Client: The target is a lipocalin-like protein from Spirosoma: MKQYLSLVVATLFVISACKTNAPVPETDLTLGLTGVYPLTSYQSGAVVRPLPDGAYSMKFTTSRLDNTHLSAVLTVTETPGSFDVATYTFELTRGSTADSLVNVSVQGTPVGSMSARTMDVTVQWDGRTRRVKAAR

The starting nanobody, numbered sequentially like the target, is: EVQLVESGGGVVQPGGSLRLSCAASGSISDDYYMAWYRQAPGKQRELVALISSRGNTKSADSVKGRFTISRVNAKDTVYLQMNSLRPEDTALYYCYMFLFKDPKFSHYWGQGTLVTVSS

The predicted pose of the binder on its target:
Amino acid sequence: MKQYLSLVVATLFVISACKTNAPVPETDLTLGLTGVYPLTSYQSGAVVRPLPDGAYSMKFTTSRLDNTHLSAVLTVTETPGSFDVATYTFELTRGSTADSLVNVSVQGTPVGSMSARTMDVTVQWDGRTRRVKAAR
Amino acid sequence: EVQLVESGGGVVQPGGSLRLSCAASGSISDDYYMAWYRQAPGKQRELVALISSRGNTKSADSVKGRFTISRVNAKDTVYLQMNSLRPEDTALYYCYMFLFKDPKFSHYWGQGTLVTVSS
Repeated sequence: MKQYLSLVVATLFVISACKTNAPVPETDLTLGLTGVYPLTSYQSGAVVRPLPDGAYSMKFTTSRLDNTHLSAVLTVTETPGSFDVATYTFELTRGSTADSLVNVSVQGTPVGSMSARTMDVTVQWDGRTRRVKAAR
Repeated sequence: EVQLVESGGGVVQPGGSLRLSCAASGSISDDYYMAWYRQAPGKQRELVALISSRGNTKSADSVKGRFTISRVNAKDTVYLQMNSLRPEDTALYYCYMFLFKDPKFSHYWGQGTLVTVSS
């Protein structure tokens, strides 16, 4: 597969899903992935809880670092105060599906996926691993 | 459910010190924050400092270097040591707890303890 066209990169990603092993094109995987993702749930151990919970809410704020990296700041808000809980560098790779999901890794470890509207990642803060989901 | 009881408020002169305490009781899981918030008359409530169940802390810029949050290893009690107090620190100080693992209720507030800084 690569019998085509790694050099027509901007159009190729629509025509063919990741064909593996070609030189990585200069595709900006961050397009549509910056901004605010309000969390809709978190999971700690066996407990899954919807968010917001009263005045308590969480969000990721993402910003572009380069074509394959986002800065992602996790923030807690208990109205009217807020504080940042953690900051991650999300390393993005193209998924094998055509559903607009990209794969997310942190420090080389896969943690989940995101799209323009959703996020589902398992991250660590305060020494604990938690799965969080977001939608906008 | 959790109950939070604050104590240690009072009247002090500018430059003085106070130590607030907040004792948490009830069903408390091992994954939480405790925090101090304050509300001065006519102002919005604001975060002062927080501490996680693992001991990680954060403080508002307005109190950095003057206030220290801590907790005792043995129990779910937190302290706010307030040094170099200023008139603008006058407020009702509230203890707060958020429980990441409580299946029924995730957050609790105390009733507040008043701190007045005046000469």

Consultant: All the structures and binding effects we discuss are computed predictions rather than laboratory measurements.

Client: Could Y33R/K101P boost the binder's affinity for the target?

Consultant: No, it likely reduces binding. In the parent, CDR1's Tyr33 packs against target Phe83 and hydrogen-bonds to Trp125, while CDR3's Lys101 touches target Ser44. Arginine may suit that aromatic patch poorly, but this design has no reliable pose, and either replacement could be responsible.

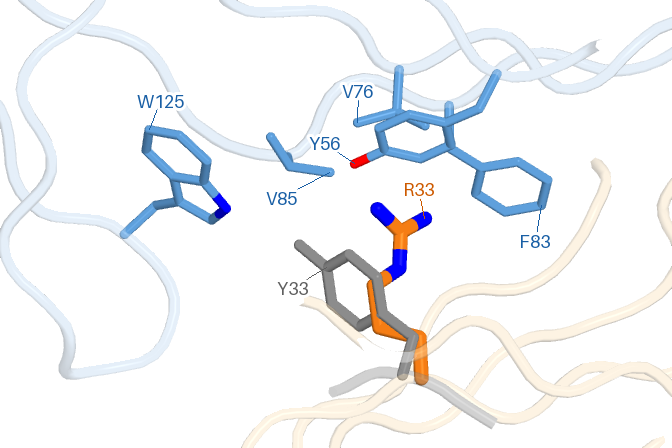
Y33R near target Phe83 and Trp125, with the old side chain gray, the new one orange and target residues blue. Here and below, any dashes link polar atoms that lie close in one sampled model; some don't hold up in repeat predictions, and the text doesn't count them.

Client: Does F98D/F105W make it a weaker binder?

Consultant: Yes, much weaker in the prediction. Both sit in CDR3, where Phe98 rests against target Tyr42 and Tyr56, and Phe105 only grazes target Arg49. The new contacts are uncertain, but exchanging a packed ring for a charged aspartate is plausibly costly.

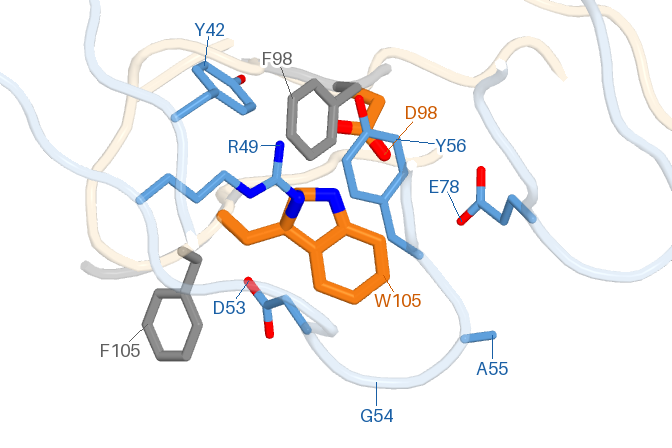
F98D/F105W with target Tyr42, Arg49 and Tyr56.

Client: Suppose I say R54G/S106T would impair recognition. True?

Consultant: True, it is predicted to suffer. CDR2's Arg54 lies along target Asp126, Gly127 and Arg128, hydrogen-bonding to the Asp126 backbone. CDR3's Ser106 hydrogen-bonds to target Asp53. Glycine may give up useful packing, and threonine's methyl group may crowd its neighbors, though no dependable pose confirms either.

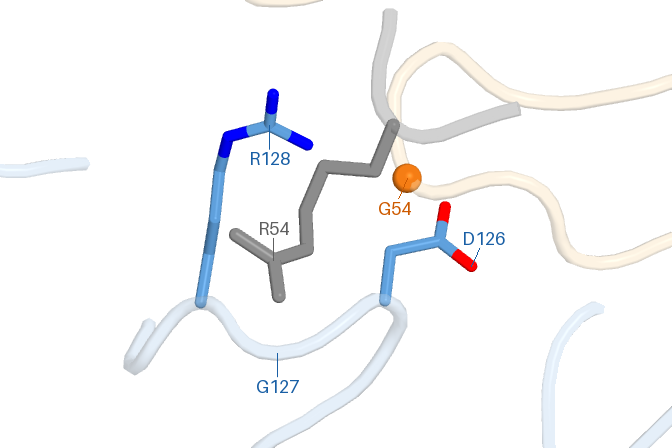
R54G beside target Asp126, Gly127 and Arg128.

Client: Is binding worse or better with D30A/R54K?

Consultant: Far worse, as modelled. CDR1's Asp30 hydrogen-bonds to target Arg128 through its backbone, which alanine could also do, and lysine keeps the binder's positive charge at 54. The old contacts don't readily explain so large a drop.

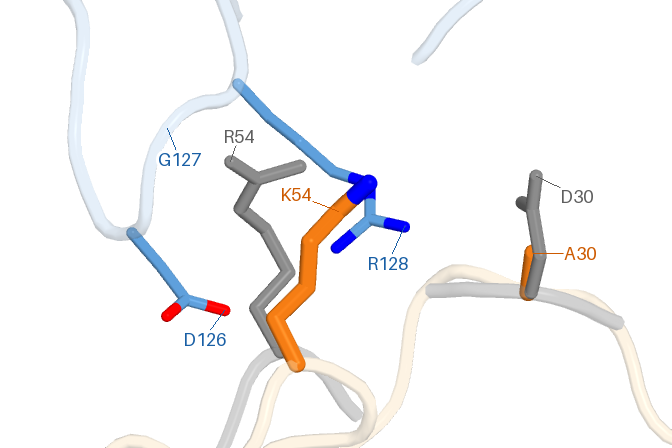
D30A/R54K laid onto the parent's pose, near target Asp126 and Arg128.

Client: What would you anticipate from Y96H/F98K?

Consultant: A predicted decline. CDR3's Tyr96 packs against target Glu78 and hydrogen-bonds to it, and the shorter histidine may not reach. The design cannot be placed with confidence, but opposite charges at binder position 98 have now both accompanied losses, suggesting that the target's tyrosines prefer a ring.

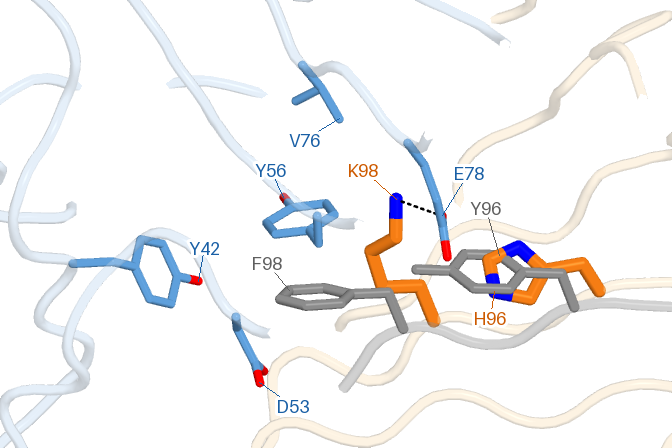
Y96H/F98K with target Tyr42, Tyr56 and Glu78.

Client: Could D30R/S106H strengthen binding?

Consultant: No, it likely weakens it. Binder Arg30 would bring positive charge toward target Arg128, and His106 is bulky for a spot where serine meets target Arg49 and Asp53. Both explanations are inferences, since no clear pose emerges.

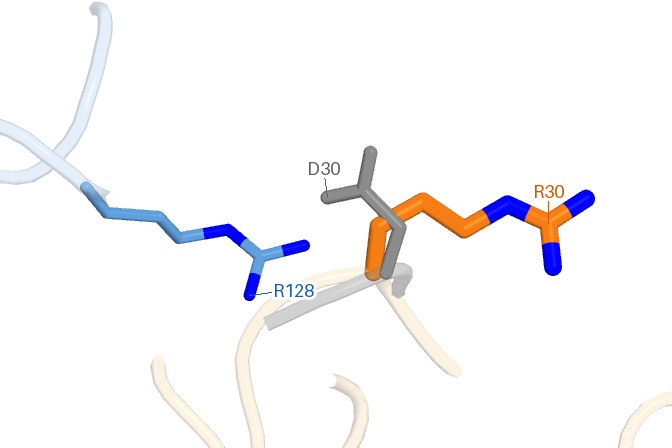
D30R laid onto the parent's pose, beside target Arg128.

Client: Does D31Y/R54I weaken the binder?

Consultant: Yes, it is predicted to be weaker. CDR1's Asp31 forms salt bridges with target Arg128 and Arg130 and a hydrogen bond with Ser44. Tyrosine cannot make those bridges, and the binder's Ile54 has no side-chain hydrogen-bond donor. Either loss might matter, but the new arrangement is unresolved.

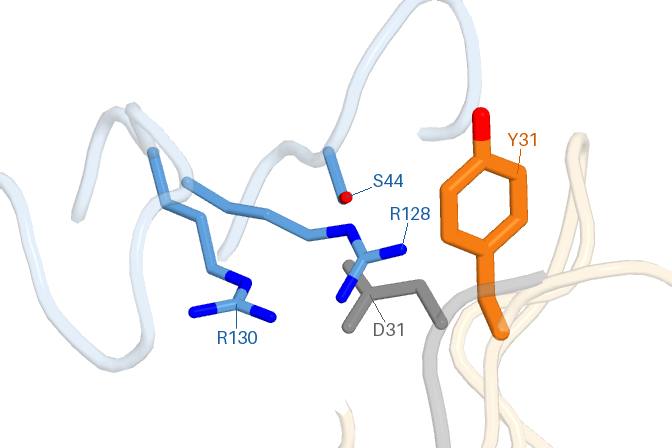
D31Y laid onto the parent's pose, near target Ser44, Arg128 and Arg130.

Client: D30F/F100N would impair recognition. Is that true?

Consultant: True, and severely, by the prediction. CDR3's Phe100 packs against target Tyr42 and Arg130, a surface that a small, polar asparagine would probably cover poorly. Binder position 30 also loses its negative charge near target Arg128. Without a trustworthy pose, I can't divide the blame.

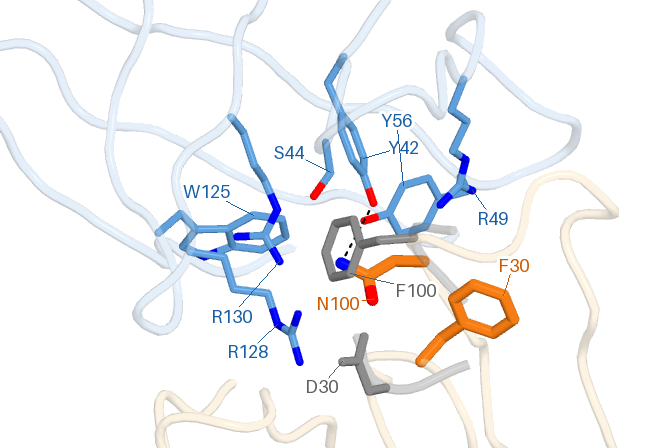
D30F/F100N with target Tyr42, Arg128 and Arg130.

Client: Is R54I/F100A worse or better for binding?

Consultant: Worse, as computed, with no settled pose. Alanine removes the binder's ring from target Tyr42, and isoleucine again displaces the arginine lying along the target's Asp126 loop. Lost packing at either site could account for it.

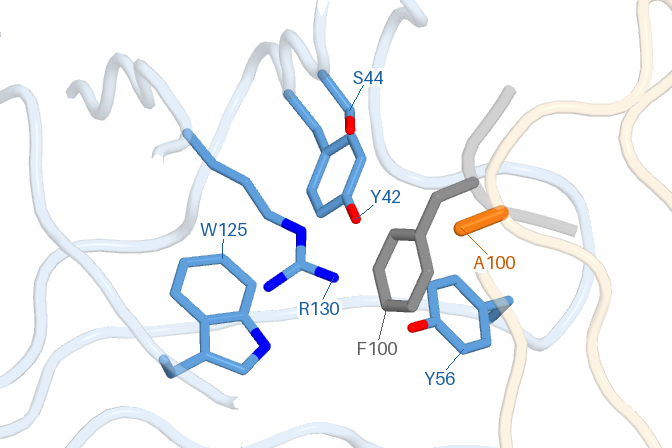
F100A near target Tyr42, Trp125 and Arg130.

Client: What would you expect from D30L/S106G?

Consultant: A decline in predicted binding. Glycine removes the binder hydroxyl that bonds to target Asp53, and leucine removes an acid near target Arg128. The new contacts are unknown, though every design replacing Asp30 has fallen back, hinting that its charge helps.

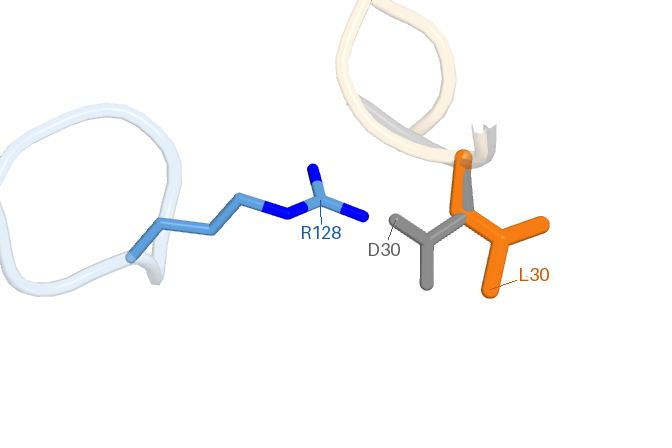
D30L laid onto the parent's pose, next to target Arg128.

Client: Could K58R/F105W boost affinity?

Consultant: Yes, it likely does, and this design becomes the parent. Where Phe105 only brushed target Arg49, Trp105 packs against target Tyr42, Arg49, Leu51, Tyr56 and Met58. CDR2's Arg58 keeps lysine's hydrogen bond to the target's Asp84 backbone but loses its contact with Phe83. Elsewhere, binder Asp30 gains a salt bridge to target Arg128, and binder Tyr33 and Phe100 settle against target Trp125.

The larger ring filling a mostly hydrophobic pocket is a plausible cause, though neither replacement is tested alone. This also points suspicion at F98D in the earlier design containing Trp105.

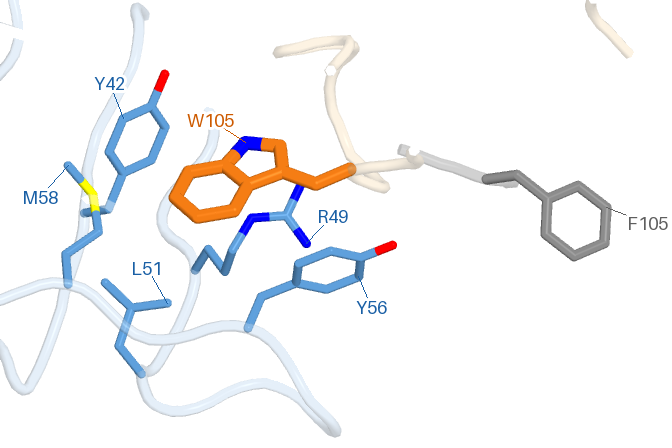
F105W among target Tyr42, Arg49, Leu51, Tyr56 and Met58, with the old binder laid onto the new pose.

Client: Does S52N/K104E make that parent a weaker binder?

Consultant: Yes, far weaker in the model, with no convincing pose. CDR2's Ser52 fits against target Asp126 and hydrogen-bonds to it, so asparagine may be too large. CDR3's Lys104 hardly reaches target Arg49, and that slight contact says little about reversing its charge.

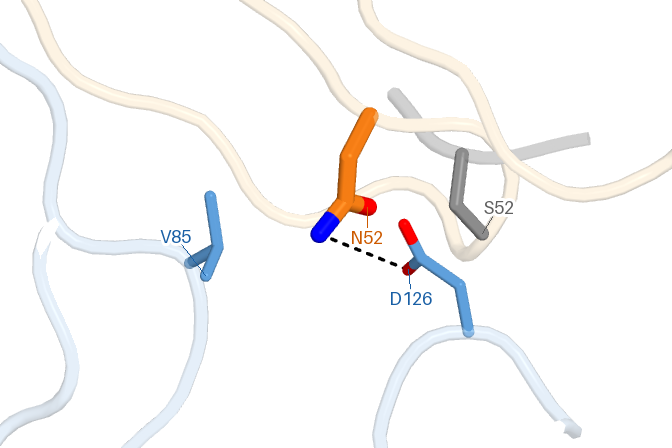
S52N near target Val85 and Asp126.

Client: True or not: Y33W/F100H would impair recognition?

Consultant: True, the predicted loss is large. Binder Tyr33 now packs against target Phe83, Val85 and Trp125, and binder Phe100 against target Val76, Val85 and Trp125. Tryptophan may overfill this shared hydrophobic patch, while histidine may be too polar. Their placement is uncertain, but aromatic character alone seems insufficient.

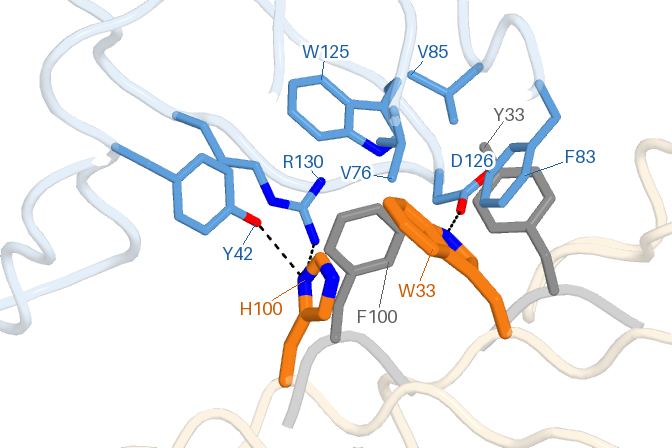
Y33W/F100H with target Val76, Phe83, Val85 and Trp125.

Client: Is binding worse or better with Y33S/D102G?

Consultant: Much worse, as predicted. Serine would leave the target's Phe83 and Trp125 patch less covered, and glycine removes the salt bridge from CDR3's Asp102 to target Arg49 while loosening the loop. No firm pose shows which matters more.

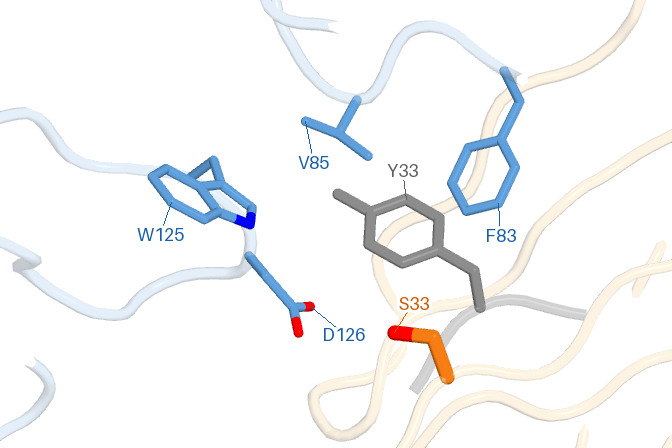
Y33S near target Phe83, Val85 and Trp125.

Client: What outcome would you anticipate with L50P/D102N?

Consultant: A steep predicted decline. CDR2's Leu50 rests on target Phe83, and proline could distort the binder strand that carries it. Asparagine at 102 also gives up the salt bridge to target Arg49. With the pose in doubt, neither can be singled out.

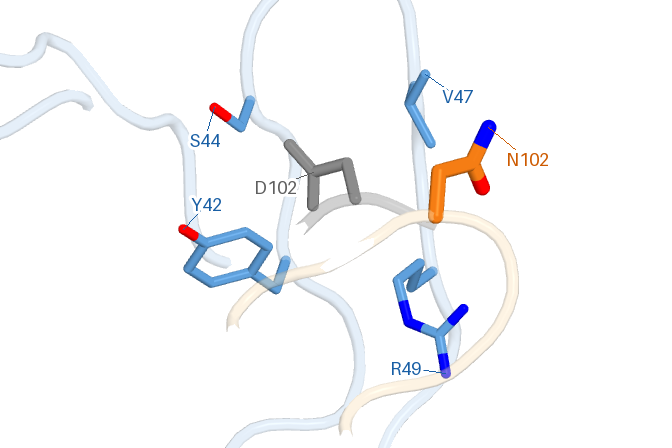
D102N near target Val47 and Arg49.

Client: Could S53A/H107S improve binding?

Consultant: Yes, it likely improves it greatly, giving a new parent. In CDR2, Ala53 loses serine's hydrogen bond to target Asp126 and scarcely touches it. However, neighboring Arg54 now bonds to that aspartate through its own backbone and no longer sits close to the like-charged target Arg128.

In CDR3, Ser107 keeps histidine's hydrogen bonds to target Tyr56 and Glu78, shedding only the packing against Glu78. Smaller side chains may let both loops seat more comfortably, though the contacts only partly explain so large a gain.

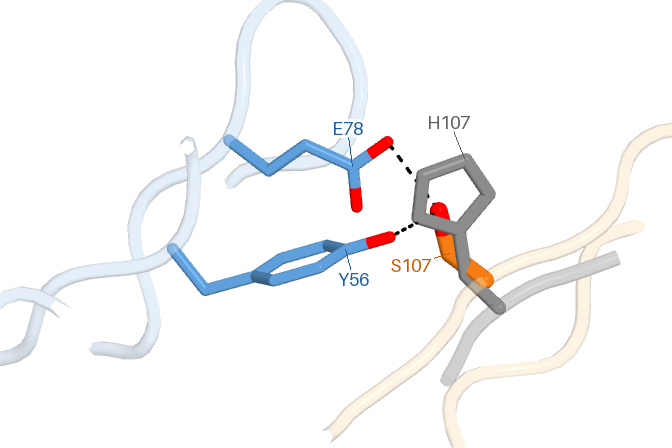
H107S with target Tyr56 and Glu78.

Client: Does R58H/F100Y weaken binding?

Consultant: Yes, the computed drop is large. Histidine may be too short to match binder Arg58's hydrogen bond to the target's Asp84 backbone. Binder Phe100 lies against target Tyr42, Val76 and Trp125, where an added hydroxyl could be buried without a partner. No reliable pose tests either idea.

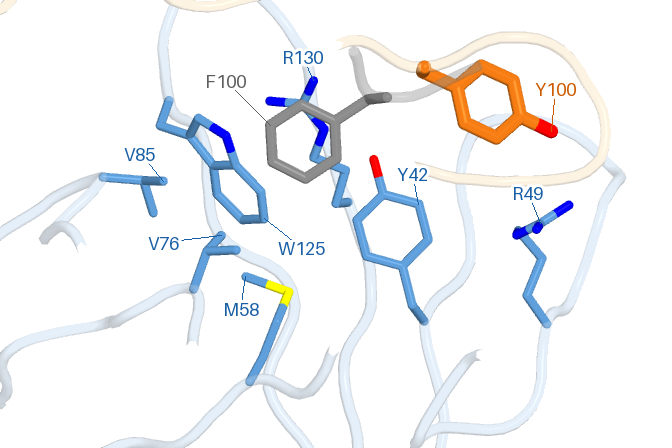
F100Y laid onto the parent's pose, among target Tyr42, Val76 and Trp125.

Client: Would it be true to say K101P/D102P impairs recognition?

Consultant: Not true; recognition is predicted to improve, and both replacements are kept. Binder Lys101 had only skimmed target Arg49, whereas Pro101 packs against target Tyr42 and Arg49. Binder Pro102 trades the Arg49 salt bridge for contact with target Val47. Binder Trp105 adds packing with target Asp53, while Ser107 loses its packing with target Tyr56.

Alongside the existing Pro103, the prolines may stiffen CDR3 into a suitable shape. The salt bridge is evidently dispensable here, so the earlier losses involving position 102 may reflect loop shape or the accompanying replacements. Likewise, Y33R now looks the likelier liability in the first design.

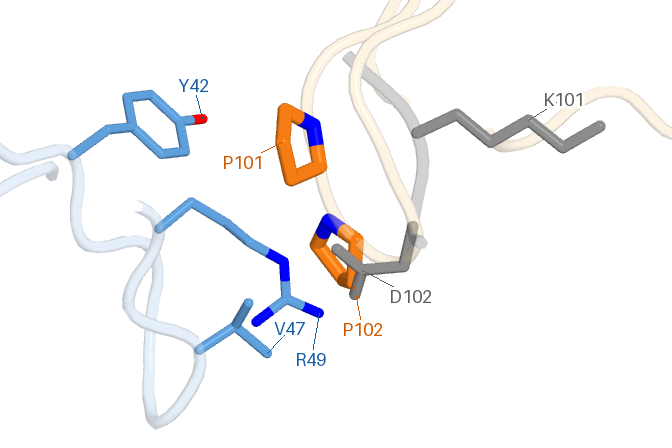
K101P/D102P with target Tyr42, Val47 and Arg49.

Client: Which design is best overall?

Consultant: That last one, carrying S53A/K58R/K101P/D102P/F105W/H107S. It has a confidently modelled interface and is predicted to bind far better than the starting nanobody.

Its sequence is: EVQLVESGGGVVQPGGSLRLSCAASGSISDDYYMAWYRQAPGKQRELVALISARGNTRSADSVKGRFTISRVNAKDTVYLQMNSLRPEDTALYYCYMFLFPPPKWSSYWGQGTLVTVSS

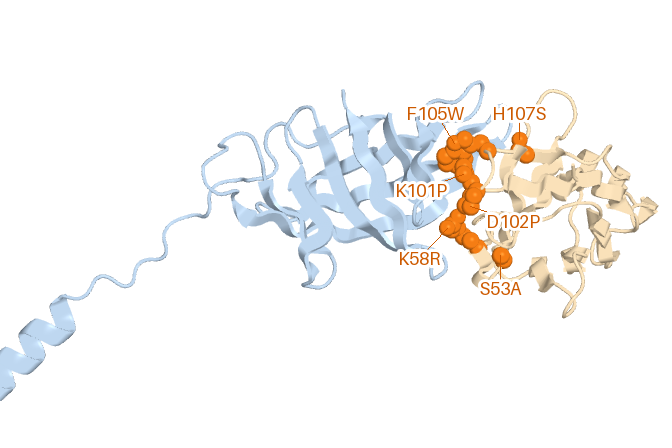
The final complex, with the target pale blue, the binder pale orange and side chains that differ from the start as orange spheres.

Client: What does this target want from a binder?

Consultant: The predictions favor well-fitted rings over its exposed strands. Binder Tyr33, Tyr96, Phe98 and Phe100, helped by Leu50, cover the target patch around Val76, Phe83 and Trp125. Binder Trp105 fills the pocket by target Tyr42, Leu51, Tyr56 and Met58, with prolines at 101 and 102 packing nearby.

Around that core, they favor acids at binder positions 30 and 31, facing the target's Arg128 and Arg130. Binder Ser52, Asn56 and the Arg54 backbone hydrogen-bond to target Asp126, and binder Arg58 reaches the target's Asp84 backbone. Small residues suit binder positions 53 and 107, with Ser107 bonding to target Tyr56 and Glu78.

Because replacements come in pairs, individual preferences remain inferences. Still, the predictions argue against charge at binder position 98, smaller or more polar residues at 100, removing the CDR1 acids, and replacing Tyr33, Arg54 or Ser106.